# Recognizing a BLUF domain protein from Acinetobacter

A surface that mixes oily side chains, charged groups and exposed backbone sets a binder conflicting tasks. It must cover the hydrocarbon while replacing the hydrogen bonds that polar groups lose when water leaves. Such a site, on a BLUF domain-containing protein from Acinetobacter, was the target of a 66-residue helical minibinder.

Target sequence: MLIRLCYSSKYKQGQFTLVEDIRDILVVARRFNQQHHICGVLYYADGSFFQCLEGENNTVRDLYDSILKDNRHQNVTLLKIDQIKSIKFENWTMKYVESSNPIKSFFKKLNFGSFVPEQLDFKQLDQTLDLLYTEREQLFYSDLSDKNRIFSHYF

Starting binder: DEKEMSDEEFEIFEDIAMQGKENGNLEQLMELYEFIKKEYGESEDGKELLEVLEDIIKEVKKKEKQ

This is the structural model for those sequences.
């Protein structure tokens, strides 16, 4: 059974900078997700994380339990769990997105002064996921062998 | 002999840099630059990223002047 699990949390800075914590989180997450067929996106804005995880029910729930124990964030809030028929973020072992103009504009239209995913209803959560999917899908248009060209092409 | 940047790490830093450029987030671009310089400054991939980051930071700084 496939599920989609969404949660939010507050970043908790310890001894390392945000960049260092993001690097460490993504290295571990991408390896684990590849080995366990989990797909997802991690979004950061305004001191808050938002993460969506898709995969087999038991595997995703076990990963979430490990995420709850991570000391690089606090105030972890489970937003939603859905049973799904197909993976939305296919081929994304863990995509990282930070503070994007479409997401900022969406929250502003809802009269939120900052990124507060824990205040969204389920329809608004789904709209946020659609915006994240559209945003990151375009960035990976050119794909595999274009490392150096990504920086020399305008993204 | 030091810190060779893995392909996964290179992708992560590239993603952060691309988003910092798109969003005009100078503070995060500067933080990424200093981190790469400190940890990967002698590696080939680190030097490449630092050169690109310098150009991105200059571009973002120009746009901030309005």
């Amino acid at each position: 059974m496939l599920i989609r699990l969404c949660y939010s949390s507050k970043y908790k800075q310890g001894q390392f900078t945000l960049v260092e914590d993001i690097r460490d989180i993504l290295v571990v997450a991408r390896r684990f997700n590849q080995q366990h067929h989990i797909c997802g996106v991690l979004y950061y804005a305004d001191g808050s994380f938002f993460q969506c995880l898709e995969g087999e029910n038991n595997t995703v729930r076990d990963l979430y339990d490990s995420i709850l124990k991570d000391n690089r964030h606090q105030n972890v809030t489970l937003l939603k769990i859905d049973q799904i028929k197909s993976i939305k973020f296919e081929n994304w072992t863990m995509k990282y997105v930070e503070s994007s103009n479409p997401i900022k504009s969406f929250f502003k239209k809802l009269n939120f002064g900052s990124f507060v995913p824990e205040q969204l209803d389920f329809k608004q959560l789904d709209q946020t996921l659609d915006l994240l999917y559209t945003e990151r899908e375009q960035l990976f248009y050119s794909d595999l062998s274009d490392k150096n060209r990504i920086f020399s092409h305008y993204f | 002999d030091e810190k060779e940047m893995s392909d996964e790490e290179f992708e992560i830093f590239e993603d952060i840099a691309m988003q910092g450029k798109e969003n005009g987030n100078l503070e995060q671009l500067m933080e990424l630059y200093e981190f790469i310089k400190k940890e990967y400054g002698e590696s080939e991939d680190g030097k490449e990223l630092l050169e690109v980051l310098e150009d991105i930071i200059k571009e973002v700084k120009k746009k901030e002047k309005q």

All structures and outcomes here were computed, and no affinity was measured. Each design added two binder mutations to the best design so far and was compared with it.

## The target's arginine-bearing helix

For the binder in complex with the target, Ile12Glu/Glu31Leu was predicted to be a strongly affinity-reducing change. Ile12, in the binder's first helix, had rested on target Leu26 and Val27. Glu31, in the second, had touched target Thr17 and Val19 and hydrogen-bonded to the Leu18 backbone. The variant could not be placed reliably, so its contacts were unknown, but a carboxylate would plausibly suit that oily patch poorly. The pair was discarded.

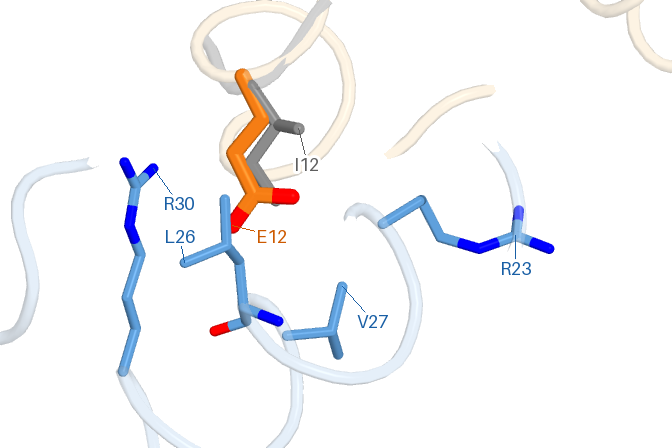
Ile12Glu, laid onto the earlier pose near target Leu26 and Val27, with the old side chain gray, the new one orange and target residues blue. Throughout, dashed lines are the polar contacts of just the one model drawn; the description keeps to bonds found in a majority of the models.

For Asp15Gln/Glu48Gln, the predicted affinity declined, and the starting binder remained the best design so far. Asp15 had formed salt bridges with target Arg30 and Arg136. Neutral Gln15 hydrogen-bonded to Arg30 and the target's Tyr96 backbone, which may not have repaid the lost charge pairing. Gln48, in the third helix, only grazed target Ile150.

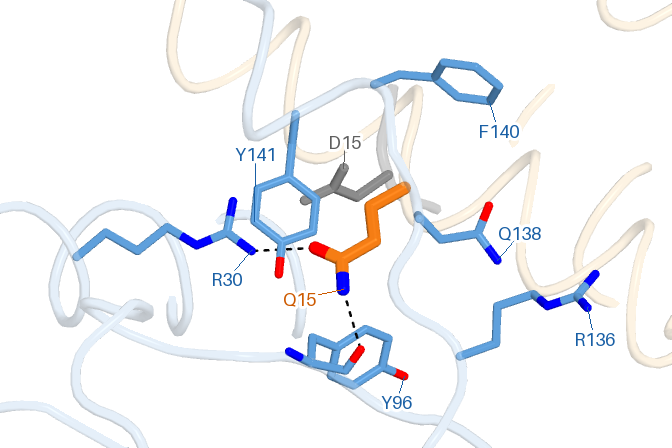
Asp15Gln beside target Arg30, Tyr96 and Arg136.

With Asp15Glu/Tyr40Phe, the model suggested, the binder might well bind more avidly, and both mutations were kept. Glu15 retained the charge and the bridge to target Arg30, though not that to Arg136. Phe40 lacked the hydroxyl that had bonded to target Arg23. These losses did not explain the gain, but suggested that neither contact was essential.

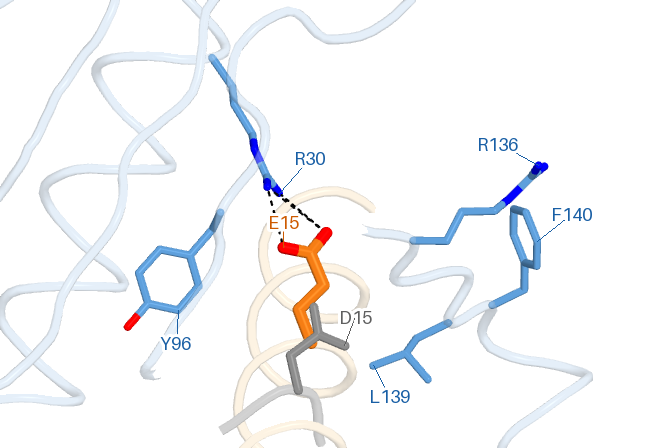
Asp15Glu with target Arg30 and Arg136.

## The second helix and the charged rim

According to the structural model, Phe35Asp/Leu49Phe decreased binding and was set aside. Binder Phe35 had lain against target Glu20 and Arg23. Asp35 hydrogen-bonded to target Thr17 but brought a negative charge close to Glu20. Repulsion and the loss of the ring may have outweighed the new contact between third-helix Phe49 and target Phe151.

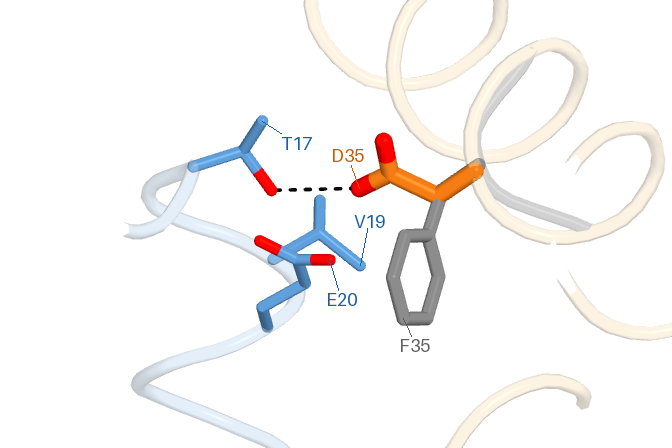
Phe35Asp near target Thr17, Val19 and Glu20, with the old binder laid onto the new pose.

Per the model, Glu8Ser/Asp55Ser probably lowered affinity, so it too was dropped. Binder Glu8 had formed a salt bridge with target Arg31, whereas the short, neutral serine found no lasting partner, and the binder shifted. Position 55 had no steady target contact in either form, making the lost bridge the likelier cause.

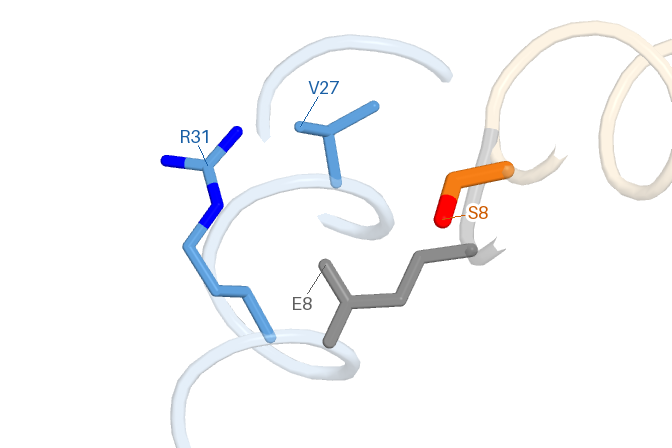
Glu8Ser near target Val27 and Arg31.

Glu31Gln/Ser43Asp was computed to be an affinity-neutral change and was not adopted. Glu31 had leaned on target Thr17 and Val19, while the similarly shaped amide only brushed them. Position 43, in a binder loop, stayed clear of the target. The charge at position 31 thus appeared dispensable.

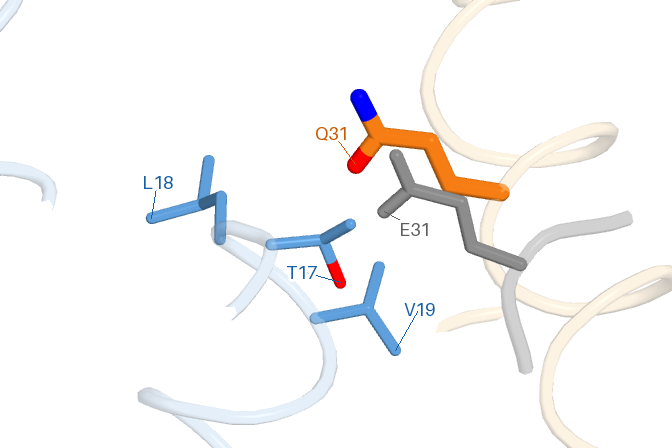
Glu31Gln beside target Thr17, Leu18 and Val19.

## The hydrophobic patch and the strand edge

For Ile12Phe/Gln19Lys, the predicted affinity fell steeply, and the pair was rejected. Phe12 left target Val27 and reached Val19, Ile22 and Tyr96. Binder Gln19 had hydrogen-bonded to the target backbone at Tyr96 and Glu98, while lysine, whose side chain can only donate hydrogen bonds, engaged Glu98 and Ser99. The binder moved and lost its bridges to target Arg30 and Arg31, perhaps displaced by the larger ring.

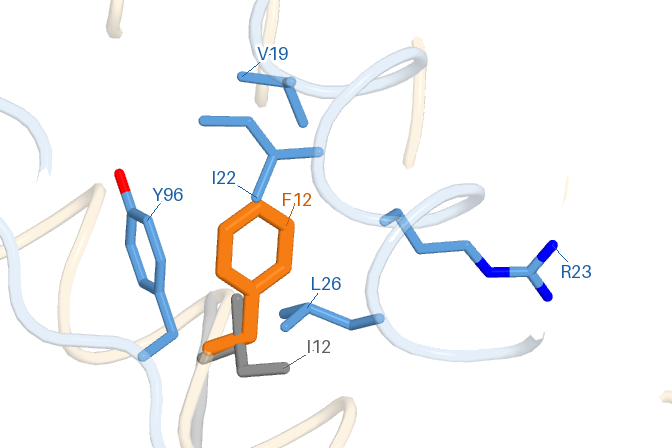
Ile12Phe among target Val19, Ile22, Arg23, Leu26 and Tyr96, with the old binder laid onto the new pose.

With Glu9Val/Asn23Trp, the binder was expected to bind far less avidly, and neither mutation survived. Binder Glu9 had formed a salt bridge with target Arg23, and binder Asn23 a hydrogen bond to the target's Glu98 backbone. No trustworthy arrangement emerged for the variant. Valine cannot pair with a charge, and an indole may be too bulky beside the backbone, so either could have been responsible.

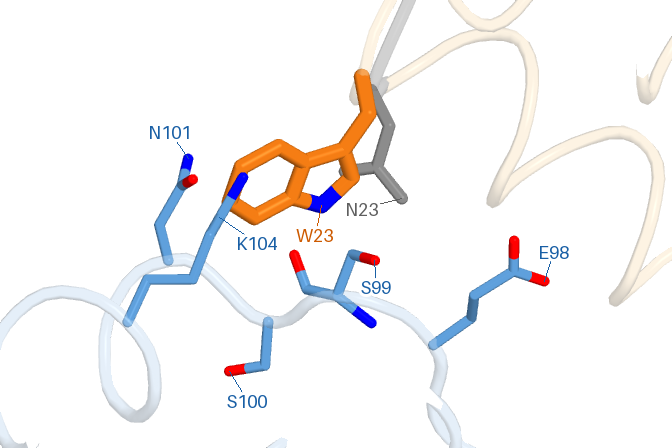
Asn23Trp, laid onto the earlier pose near target Glu98, Ser99, Ser100 and Asn101.

## The target's C-terminal segment

In the structural model, Glu14Tyr/Glu31Gln increased binding and became the best design so far. Glu14 had scarcely reached target Ser142. In a shifted pose, Tyr14 lay against target Phe140, Leu144 and Phe151 and hydrogen-bonded to the Phe140 backbone, using both its ring and its polar capacity. Gln31 only skimmed target Val19 and had earlier belonged to a neutral pair, so tyrosine seemed the likelier contributor, although it was never tested alone.

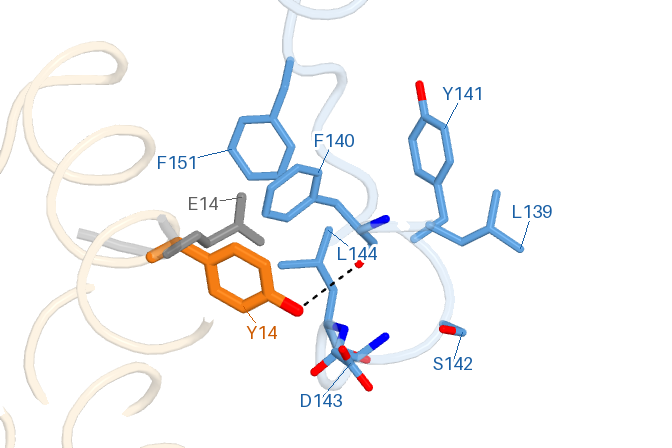
Glu14Tyr with target Phe140, Leu144 and Phe151.

Phe10Tyr/Glu11Asp probably lowered affinity, by the model's account, and was not retained. Binder Phe10 had contacted target Leu144 and Arg149, but tyrosine barely reached the latter. The shorter Asp11 lost the hold of Glu11 on target Phe151, and binder Tyr14 left Phe140. Together these changes seemed to loosen the cover over this segment.

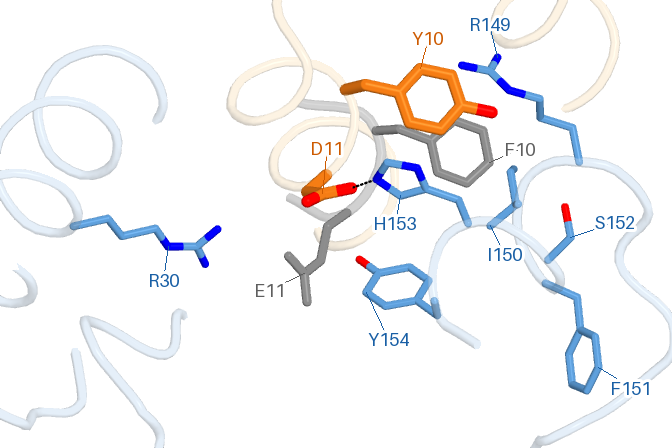
Phe10Tyr and Glu11Asp near target Arg149, Ile150 and Phe151.

Phe10Tyr/Gln28Thr was predicted to be an affinity-enhancing change and was carried forward. Tyr10 had no steady target contact. Thr28, in the second helix, preserved the hydrogen bond to target Glu98 and also nestled against it, while binder Asn23 traded backbone bonds at Glu98 and Ser99 for one to Asn101. Since both this design and the preceding one carried Tyr10, their difference pointed to a benefit from Thr28, a cost from Asp11, or both.

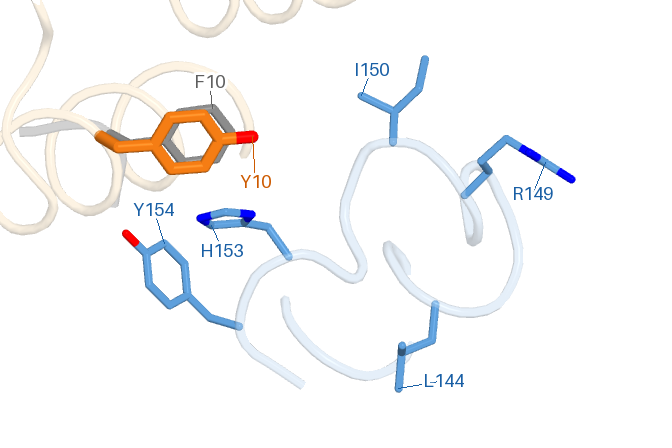
Phe10Tyr near target Leu144 and Arg149.

## The loop beyond the strand and the flanking contacts

For Asp7Glu/Asn23Gln, the computed affinity declined, leaving the best design so far unchanged. Binder Asn23 had fitted along target Ser99 to Asn101, hydrogen-bonding to both the backbone and side chain of Asn101. Glutamine, one methylene longer, made only glancing contact, perhaps because its amide was out of register. Neither acid at position 7 engaged the target steadily.

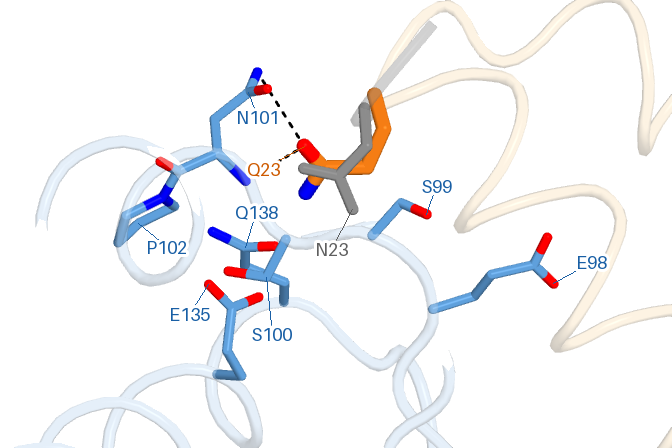
Asn23Gln beside target Glu98, Ser99, Ser100 and Asn101.

With Phe35Leu/Val52Ser, the binder might well bind more avidly, the model indicated, and both mutations were adopted. Phe35 had touched target Glu20, whereas leucine also reached Val19, plausibly fitting better while remaining nonpolar. Position 52 had no lasting target contact before or after. Binder Ile12 also regained target Val27 and Tyr14 reached Ile150, so the benefit may have been distributed.

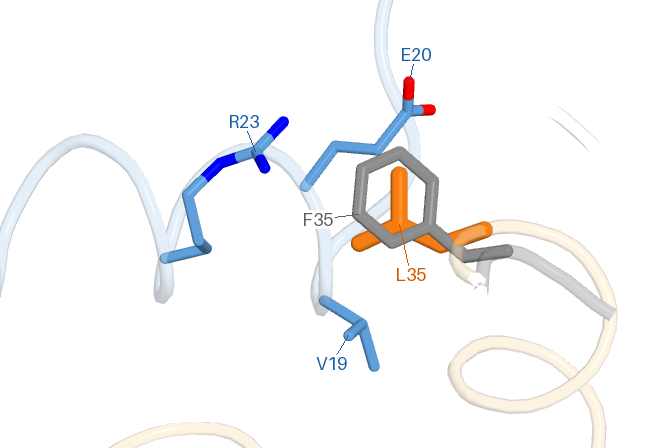
Phe35Leu with target Val19, Glu20 and Arg23.

According to the model, Ala17Ile/Asn23Gln left binding essentially unaffected, and it was not kept. Binder Ala17 had touched target Phe151, a contact that isoleucine lost despite its size. Gln23 this time bonded to the target backbone at Glu98 and Ser99, in place of Glu98 and Asn101. The longer amide could apparently serve in some settings, without evident advantage.

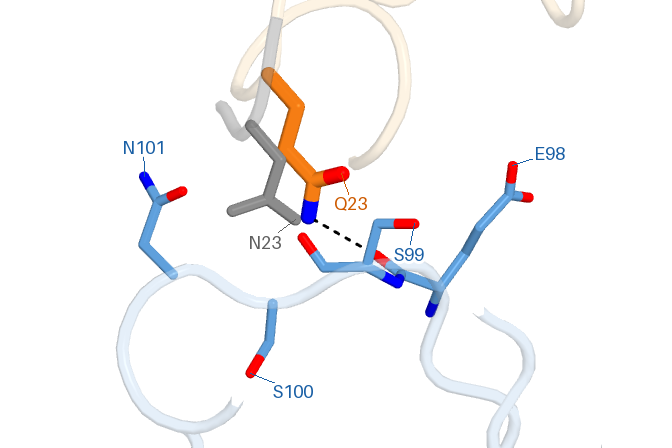
Asn23Gln against the target stretch from Glu98 to Asn101.

Per the model, Phe13Leu/Gln19Phe probably did not alter affinity, and the pair was passed over. Leu13 rested on target Arg23 as phenylalanine had. Phe19 gave up the glutamine's backbone hydrogen bonds and lay across target Tyr96, Val97 and Glu98. The binder shifted, and its Glu11 gained target Phe151 and His153, so new contacts may have offset the lost bonds.

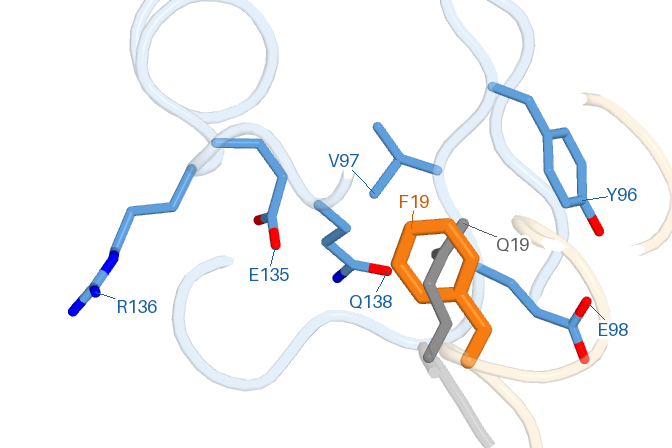
Gln19Phe beside target Tyr96, Val97 and Glu98.

Ile12Phe/Asn25Gln was modelled as an affinity-reducing change and was discarded. Again Phe12 left target Val27 for Val19 and Ile22, and again the binder moved. Gln25, in a binder loop, bonded to the backbone of target Glu98 instead of its side chain. The recurring shift suggested that the ring fitted poorly, although it never appeared without a second mutation.

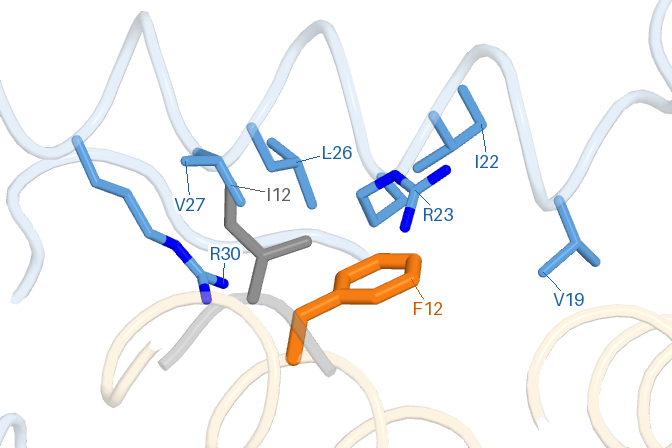
Ile12Phe among target Val19, Ile22, Leu26 and Val27.

For Asp7Asn/Glu48Gln, the predicted affinity held steady, and the best design so far stood. Neither binder acid had made a steady contact, and the amides merely brushed target Lys147 and Phe151, respectively. Charge seemed to matter little at these peripheral positions.

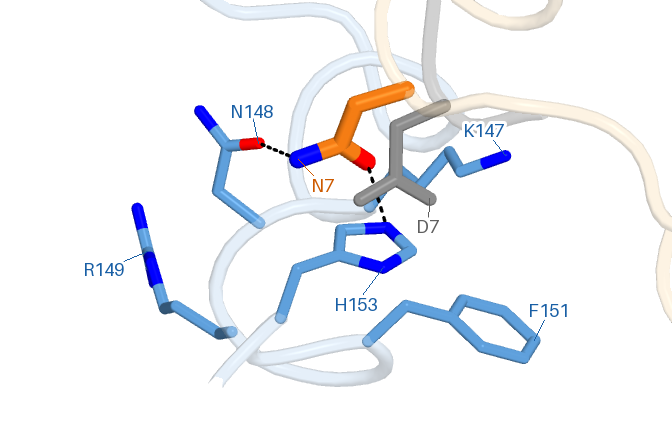
Asp7Asn near target Lys147 and Phe151.

## The interface as a whole

The best design overall was the one that acquired Phe35Leu/Val52Ser on top of Asp15Glu/Tyr40Phe, Glu14Tyr/Glu31Gln and Phe10Tyr/Gln28Thr. Its interface was modelled with confidence, and it was predicted to bind far better than the starting binder.

Final binder: DEKEMSDEEYEIFYEIAMQGKENGNLETLMQLYELIKKEFGESEDGKELLESLEDIIKEVKKKEKQ

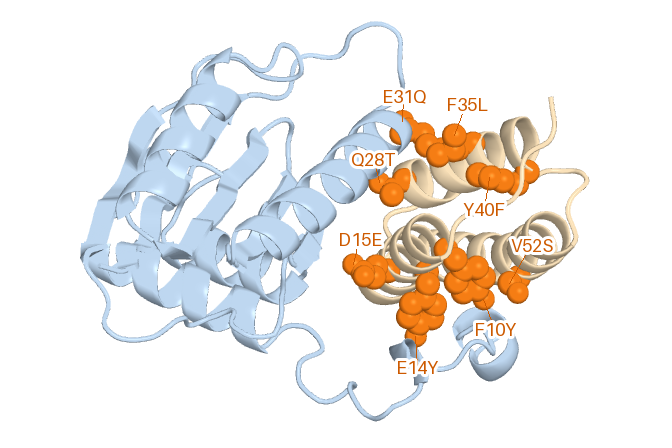
The final complex, with the target pale blue, the binder pale orange and side chains that differ from the start as orange spheres.

Within the limits of paired mutations, the predictions favored a first helix that presented acids at positions 8, 9 and 15 to target Arg31, Arg23 and Arg30, with a compact isoleucine at 12 on Leu26 and Val27. They also favored tyrosine at binder position 14 against target Ile150 and Phe151, and leucine at 35 over Val19 and Glu20.

Along the target's strand and loop, from Tyr96 to Asn101, the preferred binder residues were modest in size and able to hydrogen-bond: Gln19, Asn23, Asn25 and Thr28, although phenylalanine at 19 was tolerated in one pairing. The predictions weighed against designs that neutralized the arginine-facing acids, put a charge or a ring at binder position 12, placed tryptophan at 23, or set an acid at 35 beside target Glu20.